Antibody variants against a bacterial PIN domain-containing protein

The starting design is an antibody Fv, made of heavy-chain (HC) and light-chain (LC) variable domains, that sits across a helix and the adjoining loop of a bacterial PIN domain-containing protein. Every structure here, and every gain, loss or lack of effect, is computed rather than measured.

Target sequence: MTLIFDAGAFVAAERGDRQVMALLKAELLAGRTPVTHGGVVGQIWRGGQGRQAPVARLLDGVEVVPLDDELGRHAGVLLKHTGGRDVIDAAVVLLARDGDTILTSDPGDLTALAAEADIHLDLVTV

Starting design: VH: QVQLVQSGAEVKKPGSSVKVSCKASGYTSDRAAFSWVRQAPGQGLEYLGIIVLDVLITNYNEKFKGRVTITADKSTSTAYMELSSLRSEDTAVYYCARQKLPSRRDLTSEEVWGQGTMVTVSS VL: DVVMTQSPLSLPVTLGQPASISCRSSQSLVNILGNIDLYWFQQRPGQSPRRLIYKVSTRDSGVPDRFSGSGSGTDFTLKISRVEAEDVGVYYCMQLLGEQITFGQGTKLEIK

In silico complex, binder last:
């Protein structure tokens, strides 16, 4: 089962949320690499410069999937059917397979996208 | 292959502190965690804590809250464990272990252990 | 707190015969992702510990295939299909659930 981060998950990890940090520790030690995509990086990255050293270190332990043309088109189709506009959230859902978990600060936005994509995943609120 | 060399045995008085070092030698990747475990004479293993270098996560056994500090120096590939307010029951062999953390480019995981450092606390 | 209980604490085995070591947790080790992080370590006489198994059943590099791990929930087993002289030592299970890391008491394996 794969752990997937949205922007809220990175924010929770950056502030040292104890449960998120324990989970991230366990995943990394077991050789399980959390996954995100480039759009999420764009939501959280602002140039680094020391203030984002914690975010940079977190990203070193995460697989960043490109938000390429193929993923973007799939996200757009998903949004058409849900009436949503957030391509970043749609792409996050499309990273998942059945049995995967998304750490998110706003599971409501992802629920409809997951249902439309017919992906049976768990949403864990951070 | 990575080898871990720990600092030498120490004899300490109650109430003092000890700092044990653990240096990784050989080719090492940047992605690693260092764990500290102790073993009192004739007893089993007891976890002290861990530092995960890439994300700078530290985690301590609550039993030792406030007495144990784990740090690392990435430039020298050395981890440190400091235990303060020593008591006679802290007499033990202290081990470090280094785990190579898997990544997208290398999914392998490898764990090596240091030789142990005997710390004796006596008056 | 998660307590790990090993059985037996002492395990005399005839050379070449199988051995089985049980580890039981005081609560389920299944985390919120549905994963179990249960480890087995070996400590030969006079030596440092060595990781044998991680993620319940995954052998570490260089660990012979006569060692196997299994289990789920609260009950876990380390098996040695044919005990060799070099297998003498103490075996520990260890769990990683949430913020706590705990070892079992150890099982001392000896050749009869």
């Amino acid at each position: 089962m794969t752990l997937i981060f949205d922007a809220g998950a990175f924010v929770a990890a950056e502030r040292g949320d104890r449960q998120v940090m324990a989970l991230l520790k366990a995943e990394l030690l077991a050789g399980r690499t959390p996954v995100t995509h480039g759009g999420v990086v764009g939501q959280i990255w602002r140039g680094g410069q020391g203030r984002q050293a914690p975010v940079a270190r977190l990203l070193d332990g995460v697989e960043v999937v490109p938000l390429d043309d193929e993923l973007g088109r799939h996200a757009g189709v998903l949004l058409k059917h849900t009436g949503g506009r957030d391509v970043i959230d749609a792409a996050v859902v499309l990273l998942a397979r059945d049995g995967d978990t998304i750490l998110t600060s706003d599971p409501g936005d992802l629920t409809a996208l997951a249902a439309e994509a017919d992906i049976h995943l768990d949403l864990v609120t951070v | 292959q990575v080898q871990l060399v720990q600092s030498g045995a120490e004899v300490k008085k109650p109430g003092s502190s000890v700092k044990v070092s653990c240096k990784a030698s050989g080719y090492t990747s940047d992605r690693a965690a260092f764990s500290w475990v102790r073993q009192a004479p004739g007893q089993g293993l007891e976890y002290l804590g861990i530092i995960v270098l890439d994300v700078l996560i530290t985690n301590y056994n609550e039993k030792f809250k406030g007495r144990v500090t784990i740090t690392a120096d990435k430039s020298t590939s050395t981890a440190y464990m400091e235990l303060s307010s020593l008591r006679s029951e802290d007499t033990a062999v202290y081990y470090c272990a280094r785990q190579k953390l898997p990544s997208r480019r290398d999914l392998t995981s490898e764990e090596v252990w240091g030789q142990g450092t005997m710390v004796t606390v006596s008056s | 707190d998660v307590v790990m209980t090993q059985s037996p604490l002492s395990l005399p085995v005839t050379l070449g015969q199988p051995a089985s070591i049980s580890c039981r947790s005081s609560q389920s080790l299944v985390n919120i992702l549905g994963n179990i992080d249960l480890y087995w370590f070996q400590q030969r006489p006079g030596q440092s510990p060595r990781r044998l198994i991680y993620k319940v059943s995954t052998r570490d590099s260089g660990v012979p295939d006569r060692f196997s791990g299994s289990g789920s929930g609260t009950d876990f087993t380390l098996k040695i299909s044919r005990v060799e002289a070099e297998d003498v030592g103490v075996y520990y299970c260890m769990q990683l659930l949430g913020e706590q890391i705990t070892f079992g008491q150890g099982t001392k394996l000896e050749i009869k």

Numbering is sequential along each chain. HC Ile50, Val55, Ile57 and Leu101 cover the target's Met21, Lys25, Leu28 and Leu29, while HC Arg31 hydrogen-bonds to the backbone of target Asp60. LC Leu33 nestles among target Leu3, Leu23, Glu27 and Thr101, and salt bridges link LC Asp37 to target Arg32 and LC Glu99 to target Arg18. Each design is built from and compared with the template, meaning the best design so far.

1. What happens when CDR-L1 takes both LC Asn35→Phe and LC Asp37→Ser? Predicted binding is much weaker. In the template, both residues touch target Arg32, and Asp37 pairs with its charge while also lying near the like-charged target Glu27. The variant cannot be placed reliably, so the lost salt bridge is only a possible cause.

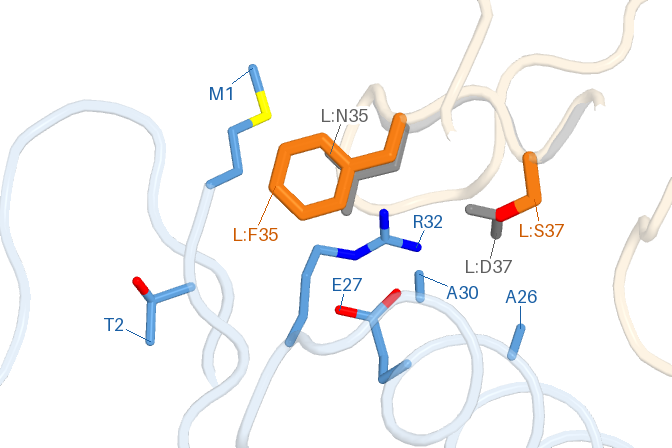
LC Asn35→Phe and Asp37→Ser are laid onto the template's pose near target Glu27 and Arg32, with old side chains gray, new ones orange and target residues blue. Only one of the repeated predictions is pictured each time, with dashes for its possible hydrogen bonds; only those that persist from model to model count as bonds in the text.

2. How does a charge reversal, LC Asp37→Arg, fare alone? Predicted affinity decreases sharply. Arginine could in principle pair with target Glu27, but it also puts a positive charge beside target Arg32. No dependable pose emerges, though the result suggests that attracting Arg32 matters more than relieving repulsion from Glu27.

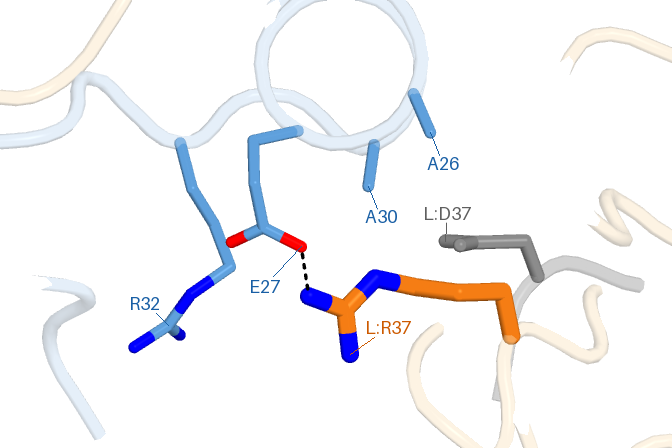
LC Asp37→Arg is shown with target Glu27, Ala30 and Arg32.

3. What does HC Gln99→Ile do in CDR-H3? The change is predicted to weaken binding. The glutamine only grazes target Leu29, and the variant's placement is uncertain, so contacts offer little explanation. A side chain that branches close to the backbone may fit the base of this loop less well.

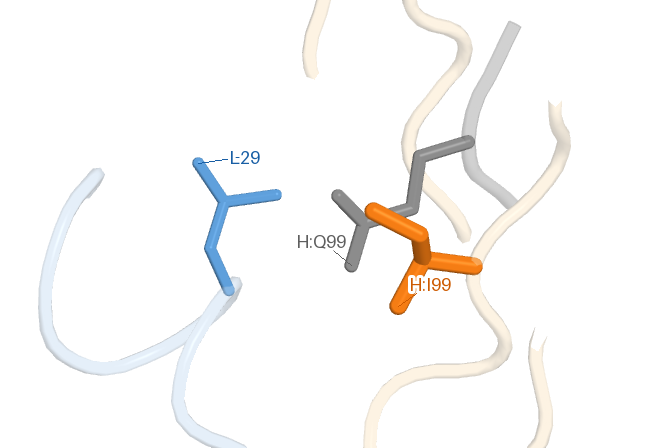
HC Gln99→Ile appears beside target Leu29.

4. What follows from shortening CDR-L3 side chains with LC Leu96→Ala and LC Glu99→Thr? The modelled interaction gets weaker. Leu96 rests on target Ala26 in the template, and Glu99 forms the salt bridge to target Arg18. Less nonpolar surface or the missing charge could be responsible, but the changes come together and yield no trustworthy structure.

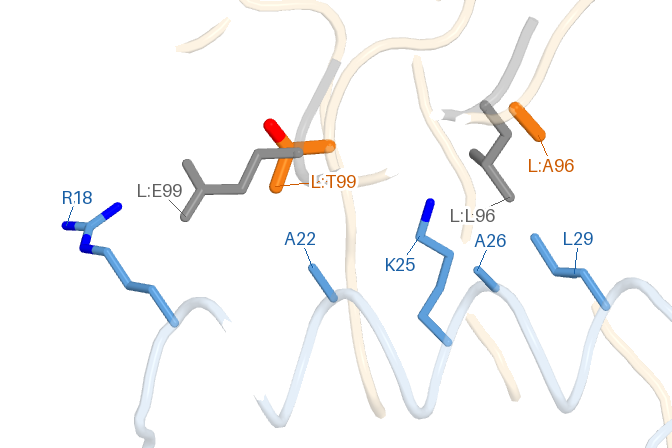
LC Leu96→Ala and Glu99→Thr are drawn with target Arg18, Lys25, Ala26 and Leu29.

5. And what of larger side chains, HC Val55→Arg in CDR-H2 with LC Leu96→Phe in CDR-L3? This design is expected to be a far weaker binder. The valine lies against target Leu28 and Leu58, a greasy surface ill suited to a charge, and phenylalanine may crowd target Ala26 where leucine fits. Both explanations are inferences, since the new pose is unresolved.

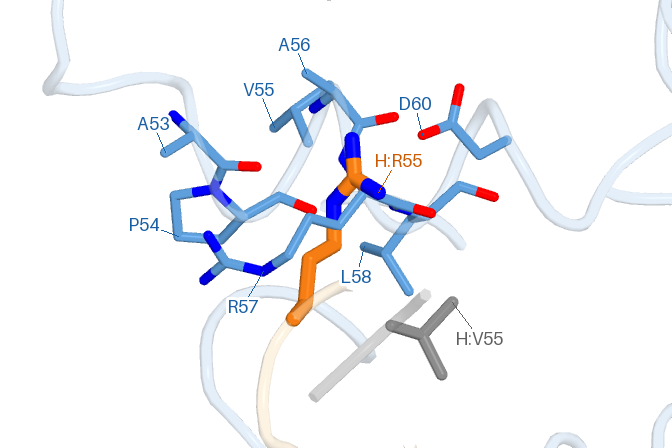
HC Val55→Arg is laid onto the template's pose near target Arg57, Leu58 and Asp60.

6. How does CDR-L1 respond to the nonpolar pair LC Asn35→Leu and LC Asp37→Phe? There is a large decrease in predicted affinity. The polar groups that meet target Arg32 give way to hydrocarbon, and no convincing arrangement of the complex results. As in the first two designs, removing the aspartate's charge is a plausible contributor.

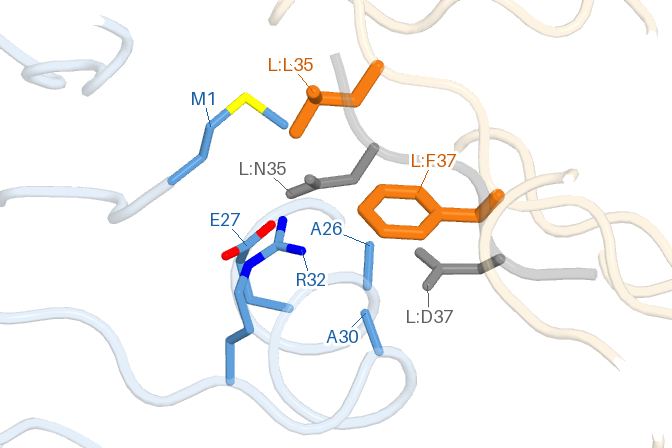
LC Asn35→Leu and Asp37→Phe appear with target Met1, Glu27 and Arg32.

7. What comes of LC Leu33→Phe together with LC Tyr39→Asn, also in CDR-L1? The pair is predicted to weaken binding greatly. Leu33 fits among target Leu3, Leu23, Glu27 and Thr101, whereas Tyr39 just brushes target Leu29 and Ala30. A rigid ring may not fit the leucine's niche, or the loop may need the tyrosine's support; the modelled complex is too uncertain to say.

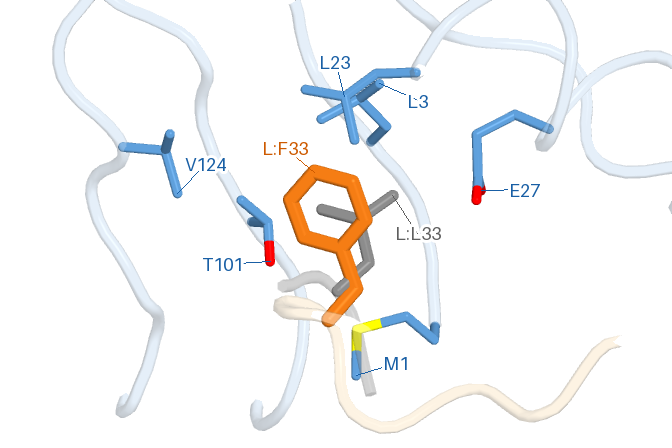
LC Leu33→Phe is shown among target Leu3, Leu23, Glu27 and Thr101.

8. What if LC Asn35→Phe is paired with LC Gly98→Leu in CDR-L3? Predicted binding is about the same, and the template stays. The pose shifts: LC position 35 trades target Arg32 for Met1, while position 98 remains at the fringe. HC Arg31 gains a hydrogen bond to the backbone of target Gly61 and HC Val55 reaches target Asp60, but LC Leu33 leaves target Leu23. Phe35 is tolerated here, which points to Asp37→Ser as the likelier problem in the first design.

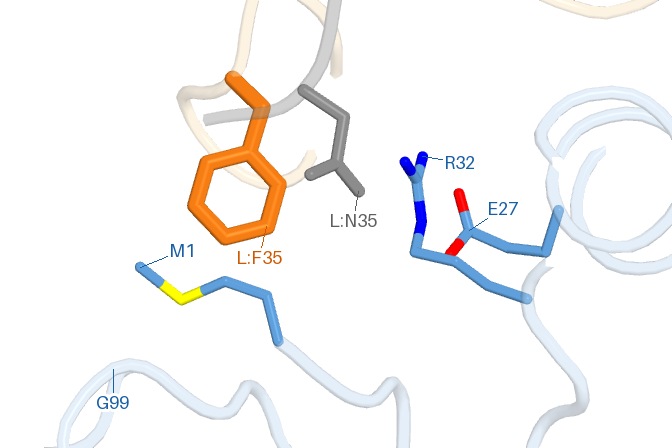
LC Asn35→Phe is drawn with target Met1, Glu27 and Arg32.

9. How does an exchange of isomers, HC Ile57→Leu in CDR-H2, turn out? Predicted affinity decreases. Either residue lies against target Met21 and Lys25, so the contacts do not explain the loss. The different branching may alter how snugly the side chain fits.

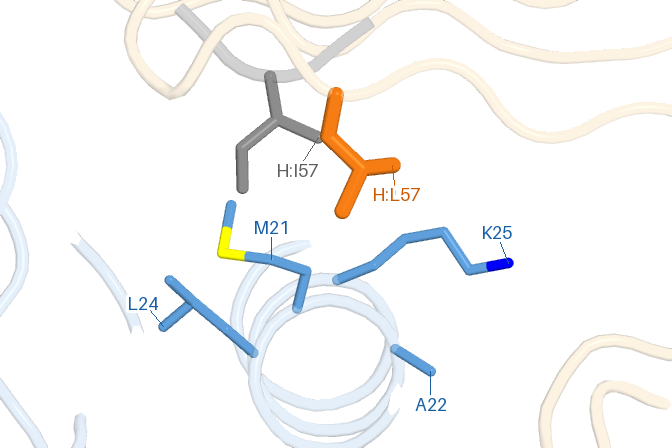
HC Ile57→Leu appears beside target Met21 and Lys25.

10. What is the effect of LC Asn31→Met with LC Gly34→Val in CDR-L1? The modelled interaction gets much weaker. The original residues make only glancing contact, with target Glu27 and Met1 respectively, and the variant has no well-defined pose. Asparagine and glycine often support tight turns, so the cost may lie in reshaping the loop that presents LC Leu33.

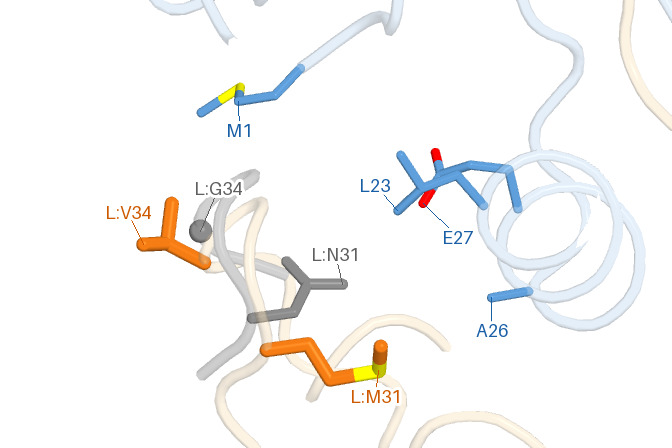
LC Asn31→Met and Gly34→Val are shown with target Met1, Leu23 and Glu27.

11. What happens with HC Arg104→Tyr in CDR-H3? Predicted binding is much stronger, and this design becomes the template. Where arginine hardly reaches target Glu63, tyrosine settles against target Val35, Val65, Leu95 and Arg97. Its backbone hydrogen-bonds to target Glu63 and Arg97, and its hydroxyl to the backbone of Leu95. The pose shifts, and HC Arg31 gains a bond to the backbone of target Gly61. An aromatic ring probably suits this largely nonpolar patch better than a positive charge, which Arg97 would repel.

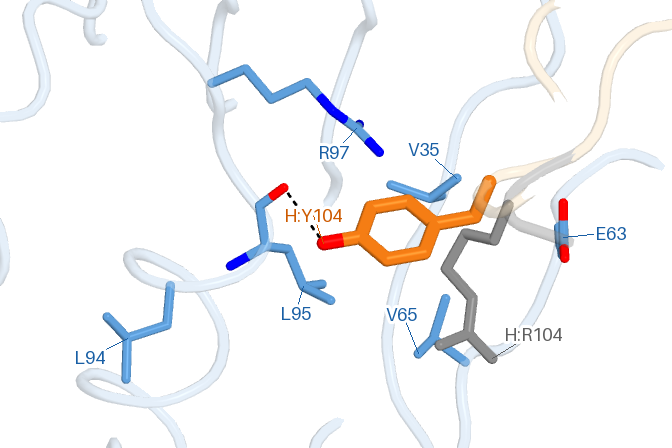
HC Arg104→Tyr is shown with target Val35, Glu63, Val65, Leu95 and Arg97, the old binder laid onto the new pose.

12. How do HC Pro102→Gln in CDR-H3 and LC Ile101→Phe in CDR-L3 fare together? Predicted affinity increases, and both changes join Tyr104 in the template. Gln102 keeps proline's backbone bond to target Thr33, adds backbone-to-backbone bonds with target Gly31 and Thr33, and leans on target Arg32. Unlike proline, it has a backbone NH to donate. Phe101 reaches target Leu29 where isoleucine has no lasting contact, and HC Val52 now meets target Leu28. Either change, or both, could account for the gain.

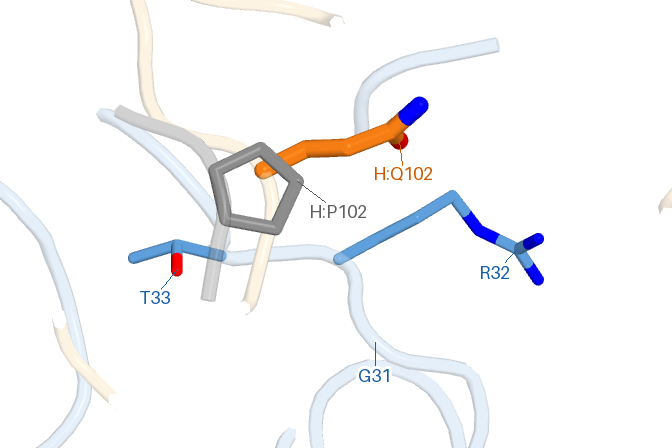
HC Pro102→Gln appears alongside target Gly31, Arg32 and Thr33.

13. What does a neutral amide, LC Asp37→Gln, do on this template? It is predicted to weaken binding. Glutamine rests on target Ala30, and the salt bridge to target Arg32 is gone. Nearby, LC Asn35 loses target Met1 and Arg32, and LC Leu33 swaps target Thr101 for Leu23. Polarity alone seems a poor substitute for the negative charge.

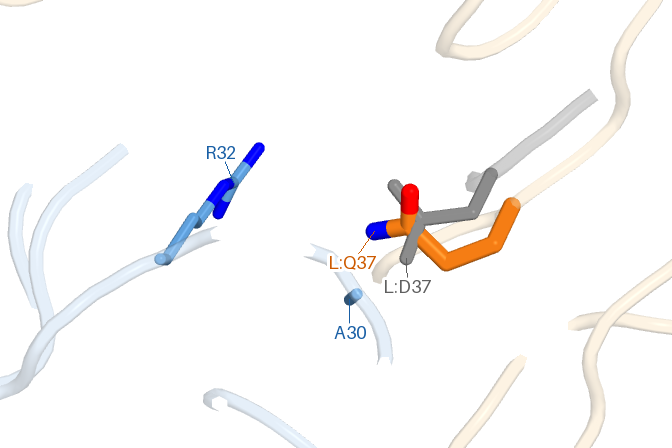
LC Asp37→Gln is drawn with target Ala30 and Arg32.

14. What about LC Gly98→Asn in CDR-L3? Predicted affinity is essentially unchanged, so the template is kept. Glycine skims target Ala26 and Leu29, and asparagine finds no consistent partner, while LC Leu33 again moves from target Thr101 to Leu23. As with leucine earlier, position 98 appears to contribute little.

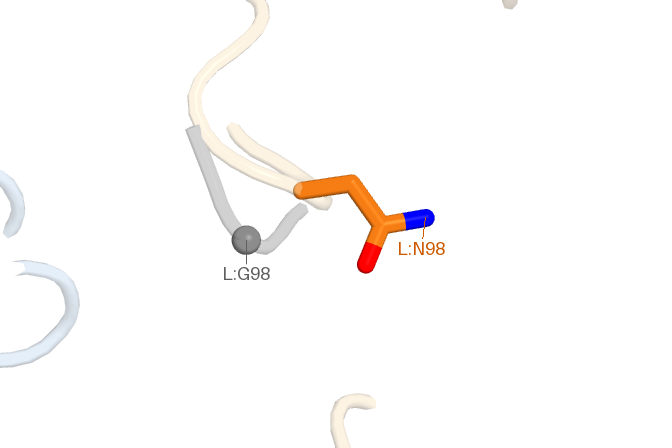
LC Gly98→Asn is shown with no target residue close enough to draw.

15. What results from moving the CDR-H3 tyrosine by one place, with HC Ser103→Tyr and HC Tyr104→Thr? This design is expected to be a weaker binder. Tyr103 lies against target Glu63, which serine only grazes, but Thr104 gives up the packing with target Val35, Val65 and Leu95 and the backbone hydrogen bonds. HC Arg105 gains a bond to target Thr2 yet presses against the like-charged target Arg97, and HC Gln102 loses target Arg32. The ring probably needs position 104 to reach the nonpolar patch, though neither change is tested alone.

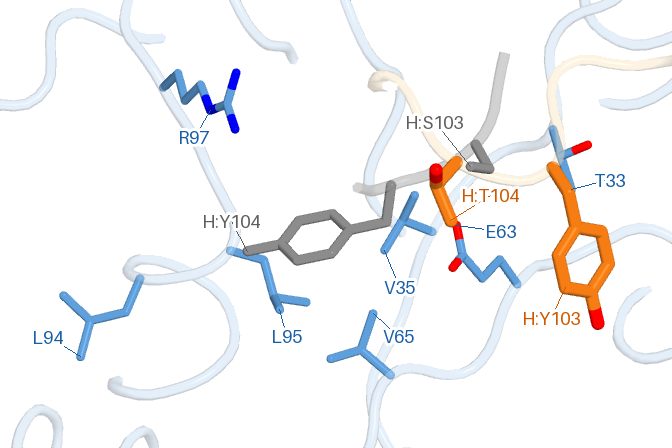
HC Ser103→Tyr and Tyr104→Thr appear with target Val35, Glu63, Val65, Leu95 and Arg97.

16. How does trimming by HC Gln99→Asn in CDR-H3 and LC Ile32→Ala in CDR-L1 play out? The modelled interaction holds roughly steady, and neither change is carried forward. In this template Gln99 hydrogen-bonds to the backbone of target Leu29, a bond the shorter asparagine lacks. LC position 32 scarcely meets target Leu23 either way, while LC Leu33 exchanges target Thr101 for Leu23. The lost bond appears to be minor or offset elsewhere.

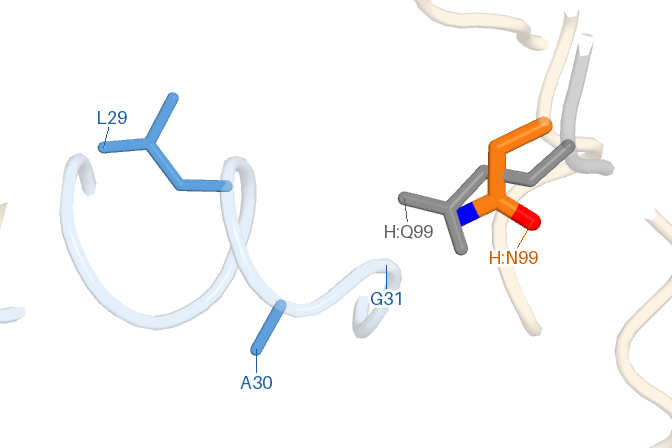
HC Gln99→Asn is drawn near target Leu29, Ala30 and Gly31.

The best of the series is design 12, which carries HC Pro102→Gln, HC Arg104→Tyr and LC Ile101→Phe. Its predicted binding is much stronger than the starting design's, and its interface is modelled with confidence.

Final design: VH: QVQLVQSGAEVKKPGSSVKVSCKASGYTSDRAAFSWVRQAPGQGLEYLGIIVLDVLITNYNEKFKGRVTITADKSTSTAYMELSSLRSEDTAVYYCARQKLQSYRDLTSEEVWGQGTMVTVSS VL: DVVMTQSPLSLPVTLGQPASISCRSSQSLVNILGNIDLYWFQQRPGQSPRRLIYKVSTRDSGVPDRFSGSGSGTDFTLKISRVEAEDVGVYYCMQLLGEQFTFGQGTKLEIK

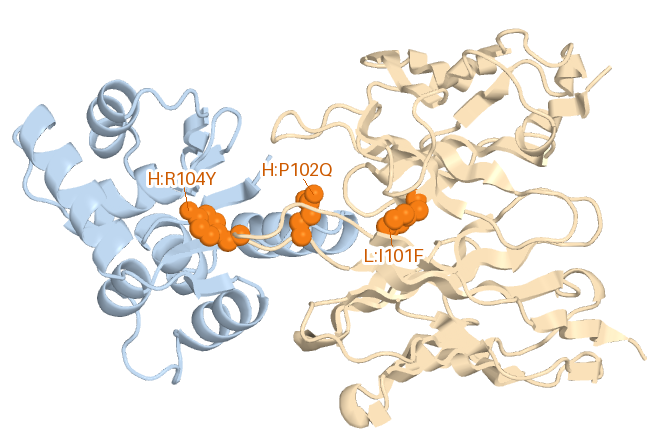
The whole final complex is shown with the target pale blue, the binder pale orange and the side chains that differ from the start as orange spheres.

Against this target, the predictions most clearly favor tyrosine at HC 104, with its ring on target Val35, Val65 and Leu95, and a negative charge at LC 37 facing target Arg32. As a pair, they favor glutamine at HC 102, whose backbone bonds to the target's Gly31–Thr33 loop, and phenylalanine at LC 101 on target Leu29. Nonpolar side chains at HC 50, 52 and 57 and LC 33 and 96 cover the target helix. Around them, HC Arg31 bonds to the backbone of target Asp60 and Gly61, and LC Glu99 now pairs with target Lys25. LC 98 appears permissive.

The predictions argue against neutralizing or reversing LC Asp37, moving the tyrosine off HC 104, and placing isoleucine at HC 99 or leucine at HC 57. Less certainly, because the changes come in pairs, they discourage a charge at HC 55, resizing LC Leu96, removing the charge of LC Glu99 or the ring of LC Tyr39, and adding bulk at LC 31, 33 and 34.